Designing a minibinder against an OsmC-like protein

How does a small protein hold on to a site that is part exposed backbone, part grease and part charge? The target, an OsmC-like protein from Priestia, offers a strand edge with hydrogen bonds to satisfy, nonpolar patches on the neighbouring helix and loop, and a mixture of acidic and basic side chains. Our starting binder, 63 residues long, lays its second strand along that edge.

Target sequence: MCIFFLKKIFFRSLYEAASRDIREKRGEEMELLKSEGCFSTEKEYNRLYISGSNKRTFSPSELMIASIASCSGEVLLSTLERKGIVITDMKIETKEKRSTGLIKRLEHVHLHYLLRGTDLKEEEVKKVIQLSKKVCPMIQSVQGSIGITESFSIHK

Starting binder sequence: QRARYDPYIVLRRVRDDDGRIERRLKVYFHLVGGDDDEFLRFMDDDDNVVDDDDGVLAVLKVR

Backbone model:
């Protein structure tokens, strides 16, 4: 039983990854055991691996989606803050659609925002999402090439 | 001055409505100085993810 088992535990869910980051910020020590032939460290989190064939890495299209979604999320949170709307946490779920045929280009990305915050009102959040799309650099950069749609829900 | 958030870019295996397993890119933002335990529960409240050793495929934290 080696660190392959411990490595799987740390990468098993976002919960464990975020929990490790939070404990480190609290001054709580979180380390992966290092044993023969196996490594999983903060260094591996800082290194970006890209492959269309490796199931444990981001594909090129997934990195494009990550750029779009993370940029859109930051703009949305900034816009909400400027309007006095308090968000404590947000999740963005993405769904992609590929064109038919041989090329299979990235044709469409749907962004679903799950928002947690204080006294969120659906109509107000909806207007802010529409506004933030217009000023999101990554969405604007792919305008005309990749279709972007958005939806949201408010977490209680 | 401005609220700051910690981003987590995660590649997860999820089960769609047809029961098929697919890869899905998710991004989470947590307010710096917010309630860490509530955020952890918020992330754990994700019903469509595959909850086994291969459920999280990759994580990228940019900060």
């Amino acid at each position: 039983m080696c660190i392959f088992f411990l490595k799987k535990i740390f990468f098993r869910s976002l919960y464990e990854a975020a929990s490790r980051d939070i404990r480190e910020k609290r001054g709580e020590e979180m380390e992966l055991l290092k044993s023969e032939g196996c490594f999983s460290t903060e260094k591996e989190y800082n290194r970006l691996y890209i492959s269309g064939s490796n199931k444990r890495t981001f594909s090129p299209s997934e990195l494009m989606i990550a750029s779009i979604a993370s940029c859109s999320g930051e703009v949305l949170l900034s816009t909400l803050e400027r309007k006095g709307i308090v968000i404590t946490d947000m999740k963005i779920e993405t769904k992609e659609k590929r064109s038919t045929g041989l090329i299979k280009r990235l044709e469409h990305v749907h962004l679903h925002y799950l928002l947690r915050g204080t006294d969120l009102k659906e109509e107000e959040v909806k207007k802010v999402i529409q506004l933030s799309k217009k000023v999101c650099p990554m969405i604007q950069s792919v305008q005309g090439s990749i279709g972007i749609t958005e939806s949201f829900s408010i977490h209680k | 001055q401005r609220a700051r958030y910690d981003p987590y870019i995660v590649l997860r295996r999820v089960r769609d409505d047809d029961g098929r397993i697919e890869r899905r890119l998710k991004v989470y933002f947590h307010l710096v100085g917010g309630d860490d335990d509530e955020f952890l529960r918020f992330m754990d409240d994700d019903d469509n993810v595959v909850d086994d050793d291969d459920g999280v495929l990759a994580v990228l934290k940019v900060r």

Every structure and outcome here is computed, and none comes from measurement. Each candidate is made from the best design so far, called the reference, and compared with it. Mutations are always in the binder.

Candidate 1. Binder Leu11, in the first strand, rests against target Phe58 and Glu62, while Glu38, in the binder's helix, forms a salt bridge with target Arg116. What consequence do Leu11Val and Glu38Asp have for binding? Result: Essentially none is predicted, and the starting design remains the reference. Valine reaches the same partners, and aspartate keeps the bridge, though close to the like-charged target Asp89. Shortening both side chains seems tolerable when their chemistry is preserved.

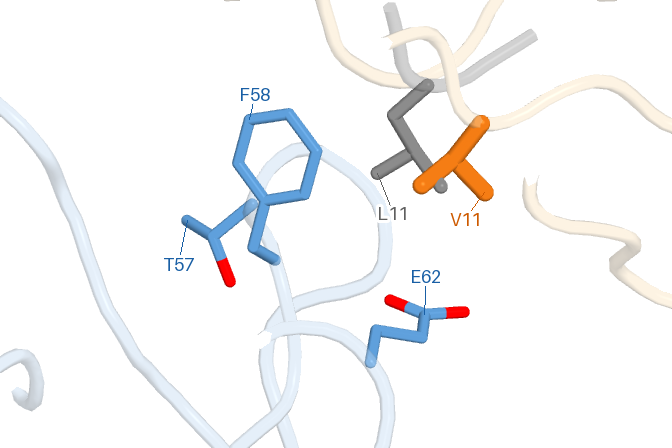
Leu11Val beside target Thr57, Phe58 and Glu62, with the old side chain gray, the new one orange and target residues blue. Dashes in these pictures mark polar contacts in a single prediction; the description keeps to bonds found in a majority of the models.

Candidate 2. Gly55 lies in a binder loop and has no lasting contact with the target. Is Gly55Asn better, worse or the same as the reference? Result: About the same in predicted binding, so it is not kept. The asparagine only grazes target Phe11, probably too lightly to matter.

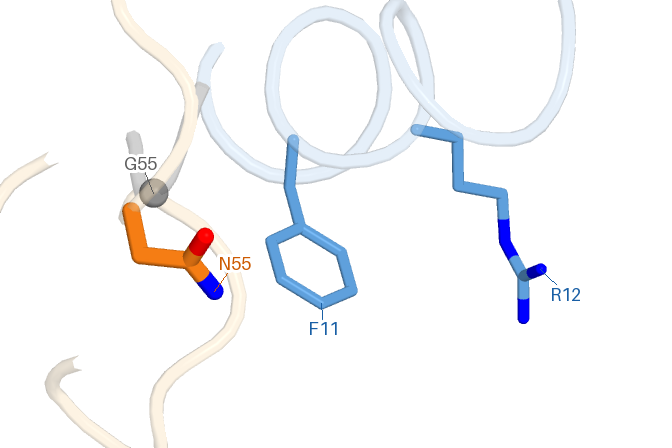
Gly55Asn with target Phe11 and Arg12.

Candidate 3. In the binder's second strand, Arg23 pairs with target Glu62 and hydrogen-bonds to the backbone of target Lys55 and Thr57. Binder Leu25 nestles against target Phe58, Ile65 and Ala66. Are Arg23Gln and Leu25Asn worth making? Result: Probably not; binding is predicted to fall sharply. Both new residues hydrogen-bond to target Glu62, but the salt bridge, the bonds to the target loop and leucine's nonpolar contacts disappear. Neutral amides appear to be poor replacements, though we cannot divide the blame between them.

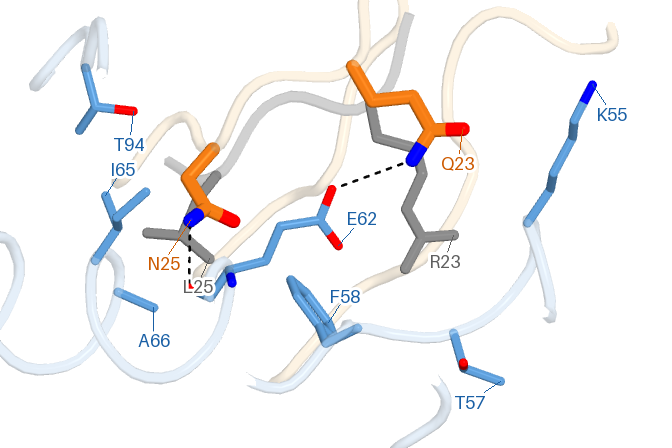
Arg23Gln and Leu25Asn among target Lys55, Thr57, Phe58, Glu62, Ile65, Ala66 and Thr94.

Candidate 4. Binder Lys26, in the second strand, forms a salt bridge with target Glu93 but sits near the positive target Lys91. Binder Asp51, in a loop, has no regular target partner. Will the target be bound less tightly after Lys26Phe and Asp51Tyr? Result: Yes, less tightly, by prediction. The phenylalanine lies against target Lys91 and Glu93, and the tyrosine finds no partner. The binder shifts, and its Phe42 loses contact with target Asp89, Met90 and Lys91. This pair alone cannot tell us which mutation is responsible.

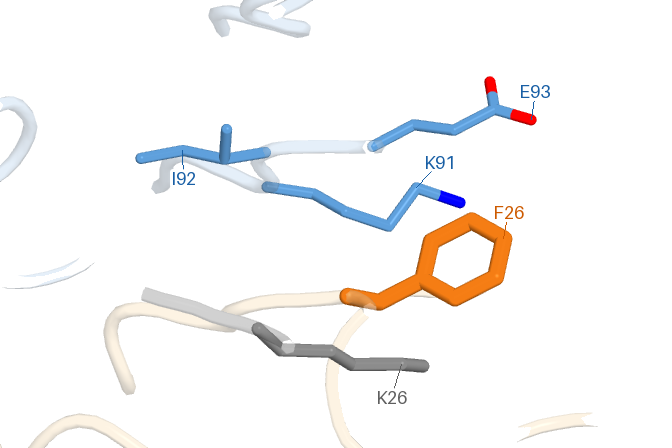
Lys26Phe with target Lys91, Ile92 and Glu93.

Candidate 5. The reference still has its Lys26 beside target Lys91 and Glu93. What does Lys26Phe alone do to binding? Result: Predicted binding becomes much stronger, and this candidate becomes the reference. The ring covers both target side chains, and binder Arg24 also settles against target Glu93. Lysine and glutamate have hydrocarbon stems beneath their charged tips, so covering these while removing a repulsion plausibly outweighs the lost salt bridge. The comparison also points to Asp51Tyr as the liability in candidate 4, although that residue makes no lasting target contact.

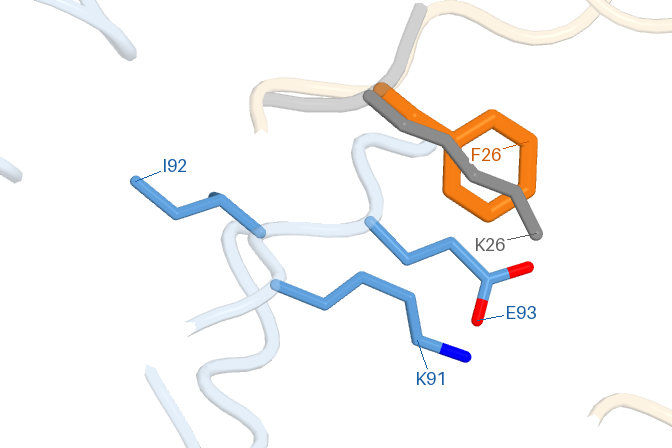
Lys26Phe beside target Lys91, Ile92 and Glu93.

Candidate 6. Binder Leu11 touches target Phe58 and Glu62, and binder Tyr28, in the second strand, leans on target Lys91. Is the variant with Leu11Tyr and Tyr28Arg better, worse or the same? Result: Far worse, as modelled. The binder cannot be placed reliably, so its new contacts are unknown. Crowding by the tyrosine, or repulsion between the arginine and target Lys91, can only be conjecture.

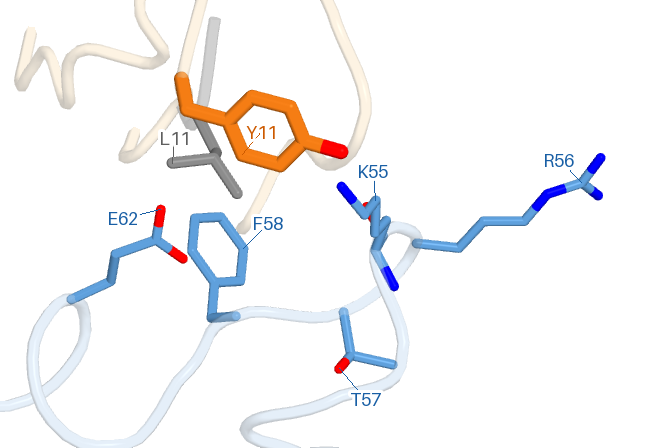
Leu11Tyr with target Lys55, Arg56, Thr57, Phe58 and Glu62.

Candidate 7. Consider binder Glu38 and its salt bridge to target Arg116. Is Glu38Trp worth it? Result: Probably not; weaker binding is predicted. Tryptophan spreads over target Asp89, Arg116 and His155, but the bridge is gone and binder Phe42 loses its own contact with that arginine. The bulky ring may compete with its neighbour, a reminder that touching more residues need not mean fitting better.

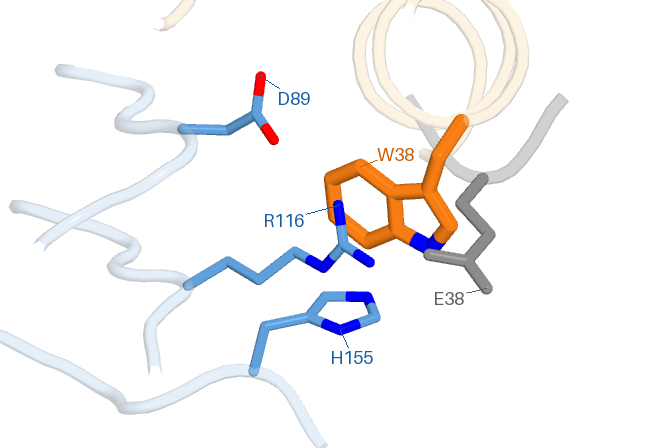
Glu38Trp with target Asp89, Arg116 and His155.

Candidate 8. Glu38Lys reverses the charge that pairs with target Arg116. Will the target be held less tightly? Result: No, about equally tightly in the prediction, and the reference stands. The lysine lies alongside the arginine despite their like charges. We can infer that this salt bridge contributes little, and that tryptophan's trouble is more likely its bulk.

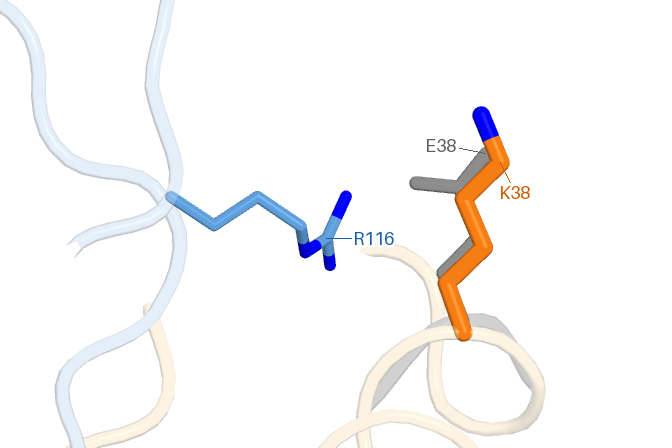
Glu38Lys beside target Arg116.

Candidate 9. Binder Leu11 meets target Phe58 and Glu62, while binder Phe29, in the second strand, fits against target Gly73, Glu74, Leu77 and Met90. What follows from Leu11Lys with Phe29Ile? Result: Computed binding becomes much weaker. Lysine gains a salt bridge to target Glu62 and hydrogen bonds to the nearby loop, but leaves target Phe58. Isoleucine no longer reaches target Glu74. The binder moves, and its Tyr5 parts from target Ile87. Lost packing at either position could outweigh the new polar bonds.

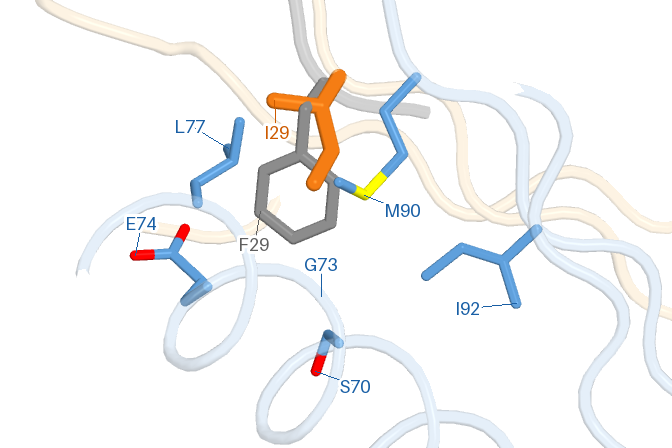
Phe29Ile among target Ser70, Gly73, Glu74, Leu77, Met90 and Ile92.

Candidate 10. Binder Phe26 covers target Lys91 and Glu93. Is Phe26Ser better, worse or the same as the reference? Result: Worse in predicted binding. Serine only brushes the target strand, and binder Arg24 loses its contacts with target Glu93 and Thr94. This suggests that the ring does more than remove a positive charge: it supplies surface and supports a neighbour.

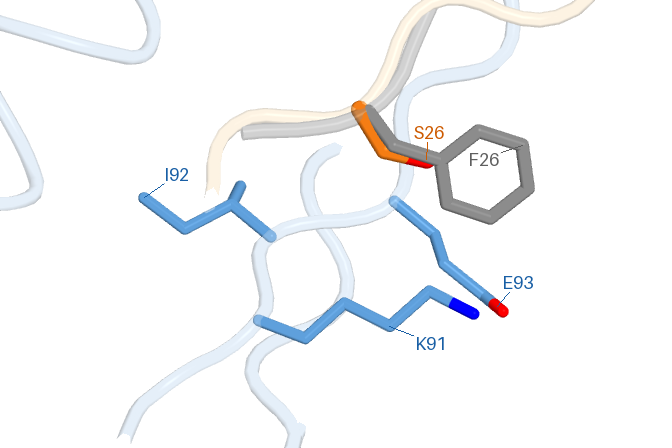
Phe26Ser with target Lys91, Ile92 and Glu93.

Candidate 11. Phe26Arg replaces that same ring over target Lys91 and Glu93 with a long, positive side chain. Is it worthwhile? Result: Probably not; a large loss of binding is expected. Arginine forms a salt bridge with target Glu93 but brings its charge close to target Lys91. The binder shifts, and its Arg24 loses its own bridge to that glutamate. The new ion pair seems merely to displace another while restoring a repulsion.

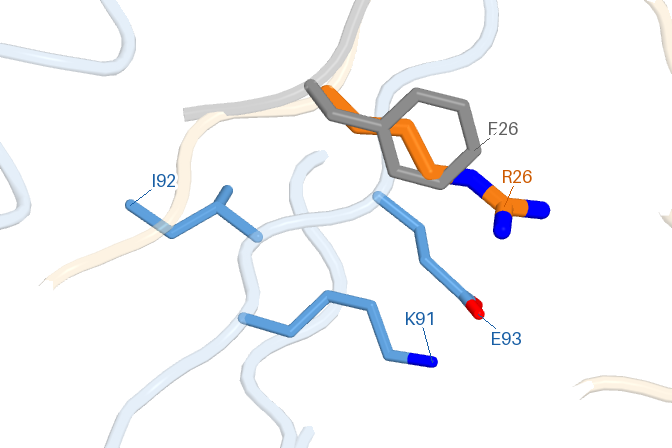
Phe26Arg with target Lys91, Ile92 and Glu93.

Candidate 12. Binder Val10, in the first strand, has no persistent target contact in the current reference. Will the target be bound less tightly after Val10Tyr? Result: Yes, the prediction is for looser binding. Tyrosine finds no persistent partner either, so the contacts do not explain the loss. An effect on the binder's own fold is possible.

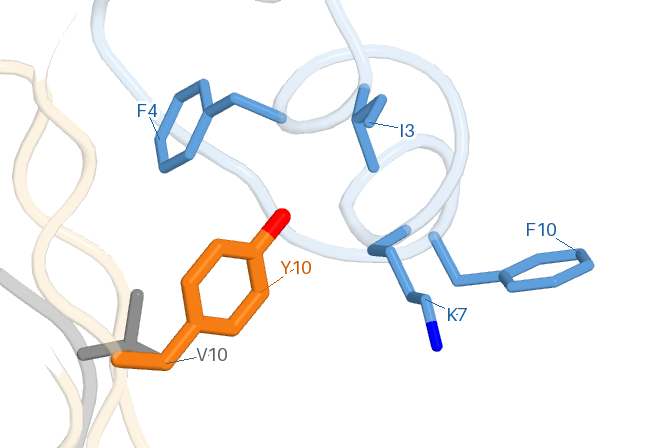
Val10Tyr with target Ile3, Phe4, Lys7 and Phe10.

Candidate 13. Tyr8, on the same binder strand, also lacks a regular target partner in the reference. What consequence does Tyr8His have? Result: Modelled binding becomes weaker. Histidine picks up target Phe10, while target Glu81 trades a hydrogen bond with binder Ala3 for a salt bridge with binder Arg4. These exchanges offer no clear reason for the decline.

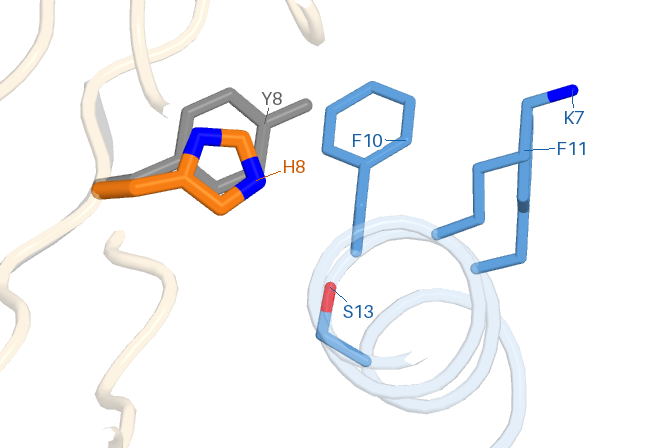
Tyr8His with target Lys7, Phe10, Phe11 and Ser13.

Candidate 14. Binder Phe29 sets its ring against the target helix and pairs its backbone with target Met90. Is Phe29Pro better, worse or the same? Result: Far worse, by prediction. Proline touches target Gly73, Met90 and Ile92, but loses target Glu74, Leu77 and the backbone bond. The strand pairing slips, so that binder His30 now partners target Met90 and binder Val32 partners target Thr88. Proline has no amide hydrogen to donate, which probably compounds the loss of the aromatic ring.

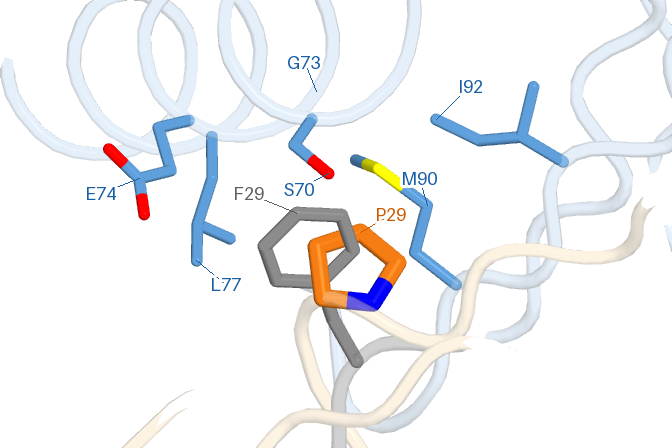
Phe29Pro among target Ser70, Gly73, Glu74, Leu77, Met90 and Ile92.

Candidate 15. Binder Pro7, in the first strand, makes no lasting target contact, and binder Glu38 pairs with target Arg116. Are Pro7Val and Glu38Asp worth making? Result: Probably, yes. A gain in binding is predicted, and both join Lys26Phe in the reference. Valine has no target partner, while a backbone hydrogen bond to target Arg116 replaces the salt bridge. Binder Val27 gains contact with target Ser70, and binder Arg63 bridges to target Glu74. Valine may make a more regular strand than proline, but neither mutation is tested alone, so the credit belongs to the pair.

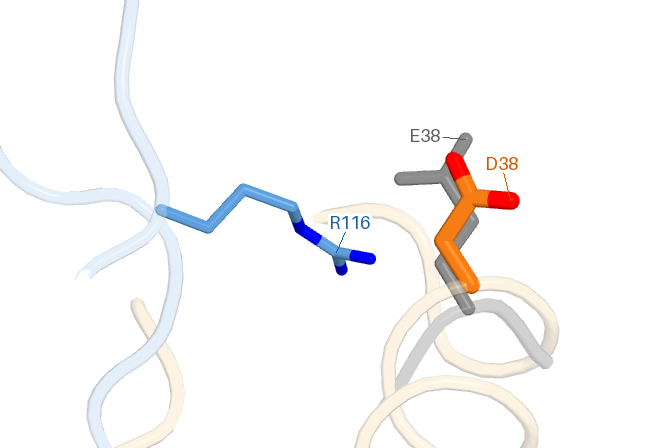
Glu38Asp beside target Arg116.

Candidate 16. Binder Phe26 spans target Lys91 and Glu93, and binder Asp38 hydrogen-bonds with target Arg116. Will the hold be looser after Phe26Val and Asp38Ala? Result: Yes, it is computed to be looser. Valine reaches only the lysine, alanine scarcely meets the arginine, and binder Arg24 loses its bridge to target Glu93. The resemblance to Phe26Ser suggests that the missing ring matters, although the alanine may contribute.

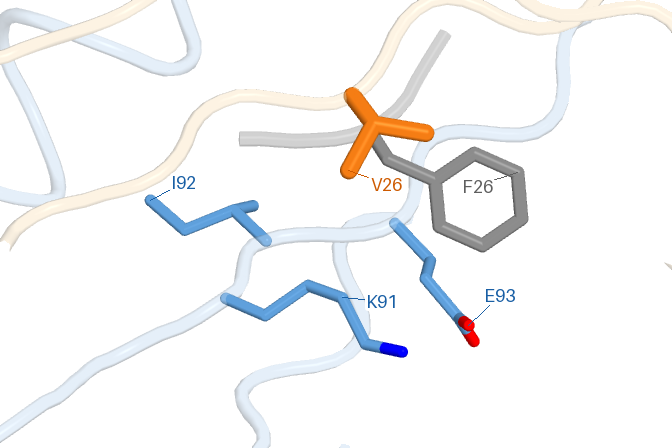
Phe26Val with target Lys91, Ile92 and Glu93.

Candidate 17. Neither Tyr8 in the binder's first strand nor Lys61 in its third consistently touches the target in the reference. What do Tyr8Glu and Lys61Gly do to binding? Result: It is predicted to become much weaker. The new residues also lack target partners, and the bridge from binder Arg63 to target Glu74 disappears. That seems too little to explain so large a loss. Both replacements, especially glycine, are poorer strand formers and might loosen the binder's sheet.

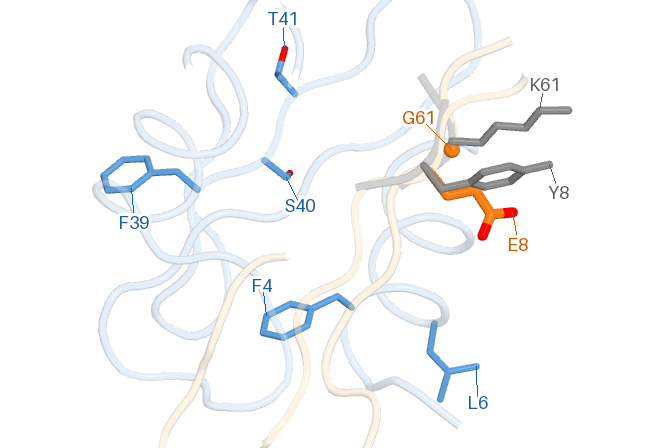
Tyr8Glu and Lys61Gly with target Phe4, Leu6, Phe39, Ser40 and Thr41.

Candidate 18. Binder His30, in the second strand, hydrogen-bonds to target Asp89, while Asp44 in the binder's helix currently has no target partner. Is the variant with His30Tyr and Asp44His better, worse or the same? Result: Far worse in modelled binding. Tyrosine touches target Asp89 without the hydrogen bond, and the new histidine finds no partner. Binder Phe39 loses target Asp89, and binder Phe42 and Asp45 lose target His155. Either mutation may unsettle the seating of the binder's helix.

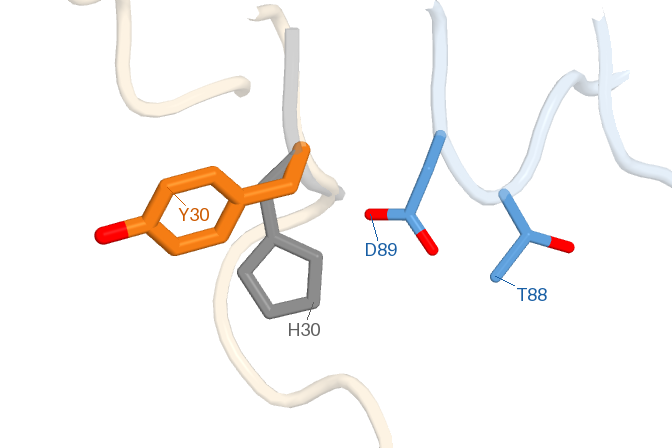
His30Tyr with target Thr88 and Asp89.

Candidate 19. Binder Arg24, in the second strand, lies along target Glu93, Thr94 and Lys95 and bridges to the glutamate. Binder Phe29 meets target Ser70, Gly73, Glu74, Leu77 and Met90. Are Arg24Tyr and Phe29Leu worth it? Result: Probably not; binding is expected to drop steeply. Tyrosine retains only target Lys95. Leucine keeps the backbone pairing and reaches target Ile92, but leaves target Ser70 and Gly73. The lost bridge, the lost flat ring, or both may be responsible.

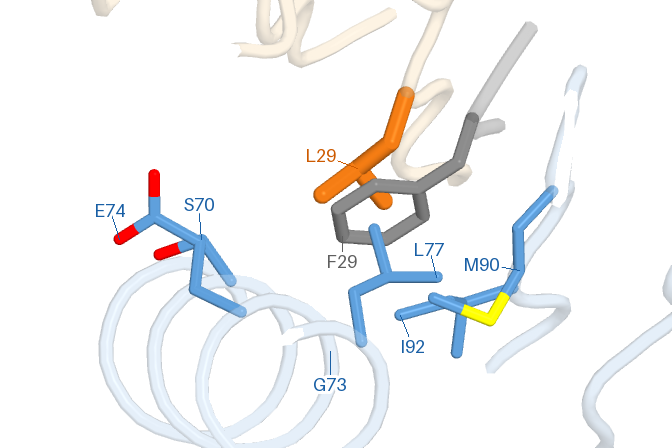
Phe29Leu among target Ser70, Gly73, Glu74, Leu77, Met90 and Ile92.

The best design overall is candidate 15, carrying Pro7Val, Lys26Phe and Glu38Asp. It is predicted to bind far better than the start, and its interface is modelled with confidence.

Final binder sequence: QRARYDVYIVLRRVRDDDGRIERRLFVYFHLVGGDDDDFLRFMDDDDNVVDDDDGVLAVLKVR

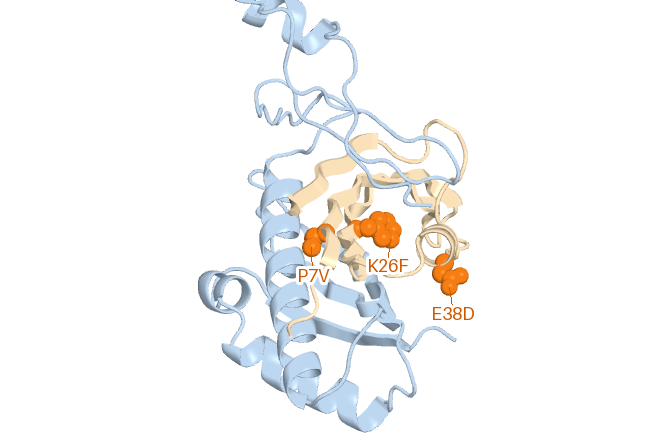
The whole final complex, with the target pale blue, the binder pale orange and the side chains that differ from the start as orange spheres.

So what does this target want from a binder? The predictions favor an unbroken strand pairing, with binder Leu25, Val27, Phe29 and Leu31 bonded to the backbone of target Thr94, Ile92, Met90 and Thr88. They favor phenylalanine at binder position 26, over target Lys91 and Glu93, where small or positive side chains do less well. They also favor keeping binder Phe29 against the target helix, nonpolar residues at binder positions 11 and 25 near target Phe58, and binder Arg23, Arg24 and His30 facing target Glu62, Glu93 and Asp89, respectively. Most of that latter evidence comes from paired mutations and is less certain for any one position.

Binder position 38 appears to tolerate either charge but not tryptophan's bulk, and aspartate there is favored together with valine at position 7. The predictions discourage proline in the pairing strand and new salt bridges bought at the cost of packing. They also counsel care at binder Tyr8, Val10 and Asp51, where a mutation can weaken computed binding even though the original residue has no lasting contact with the target.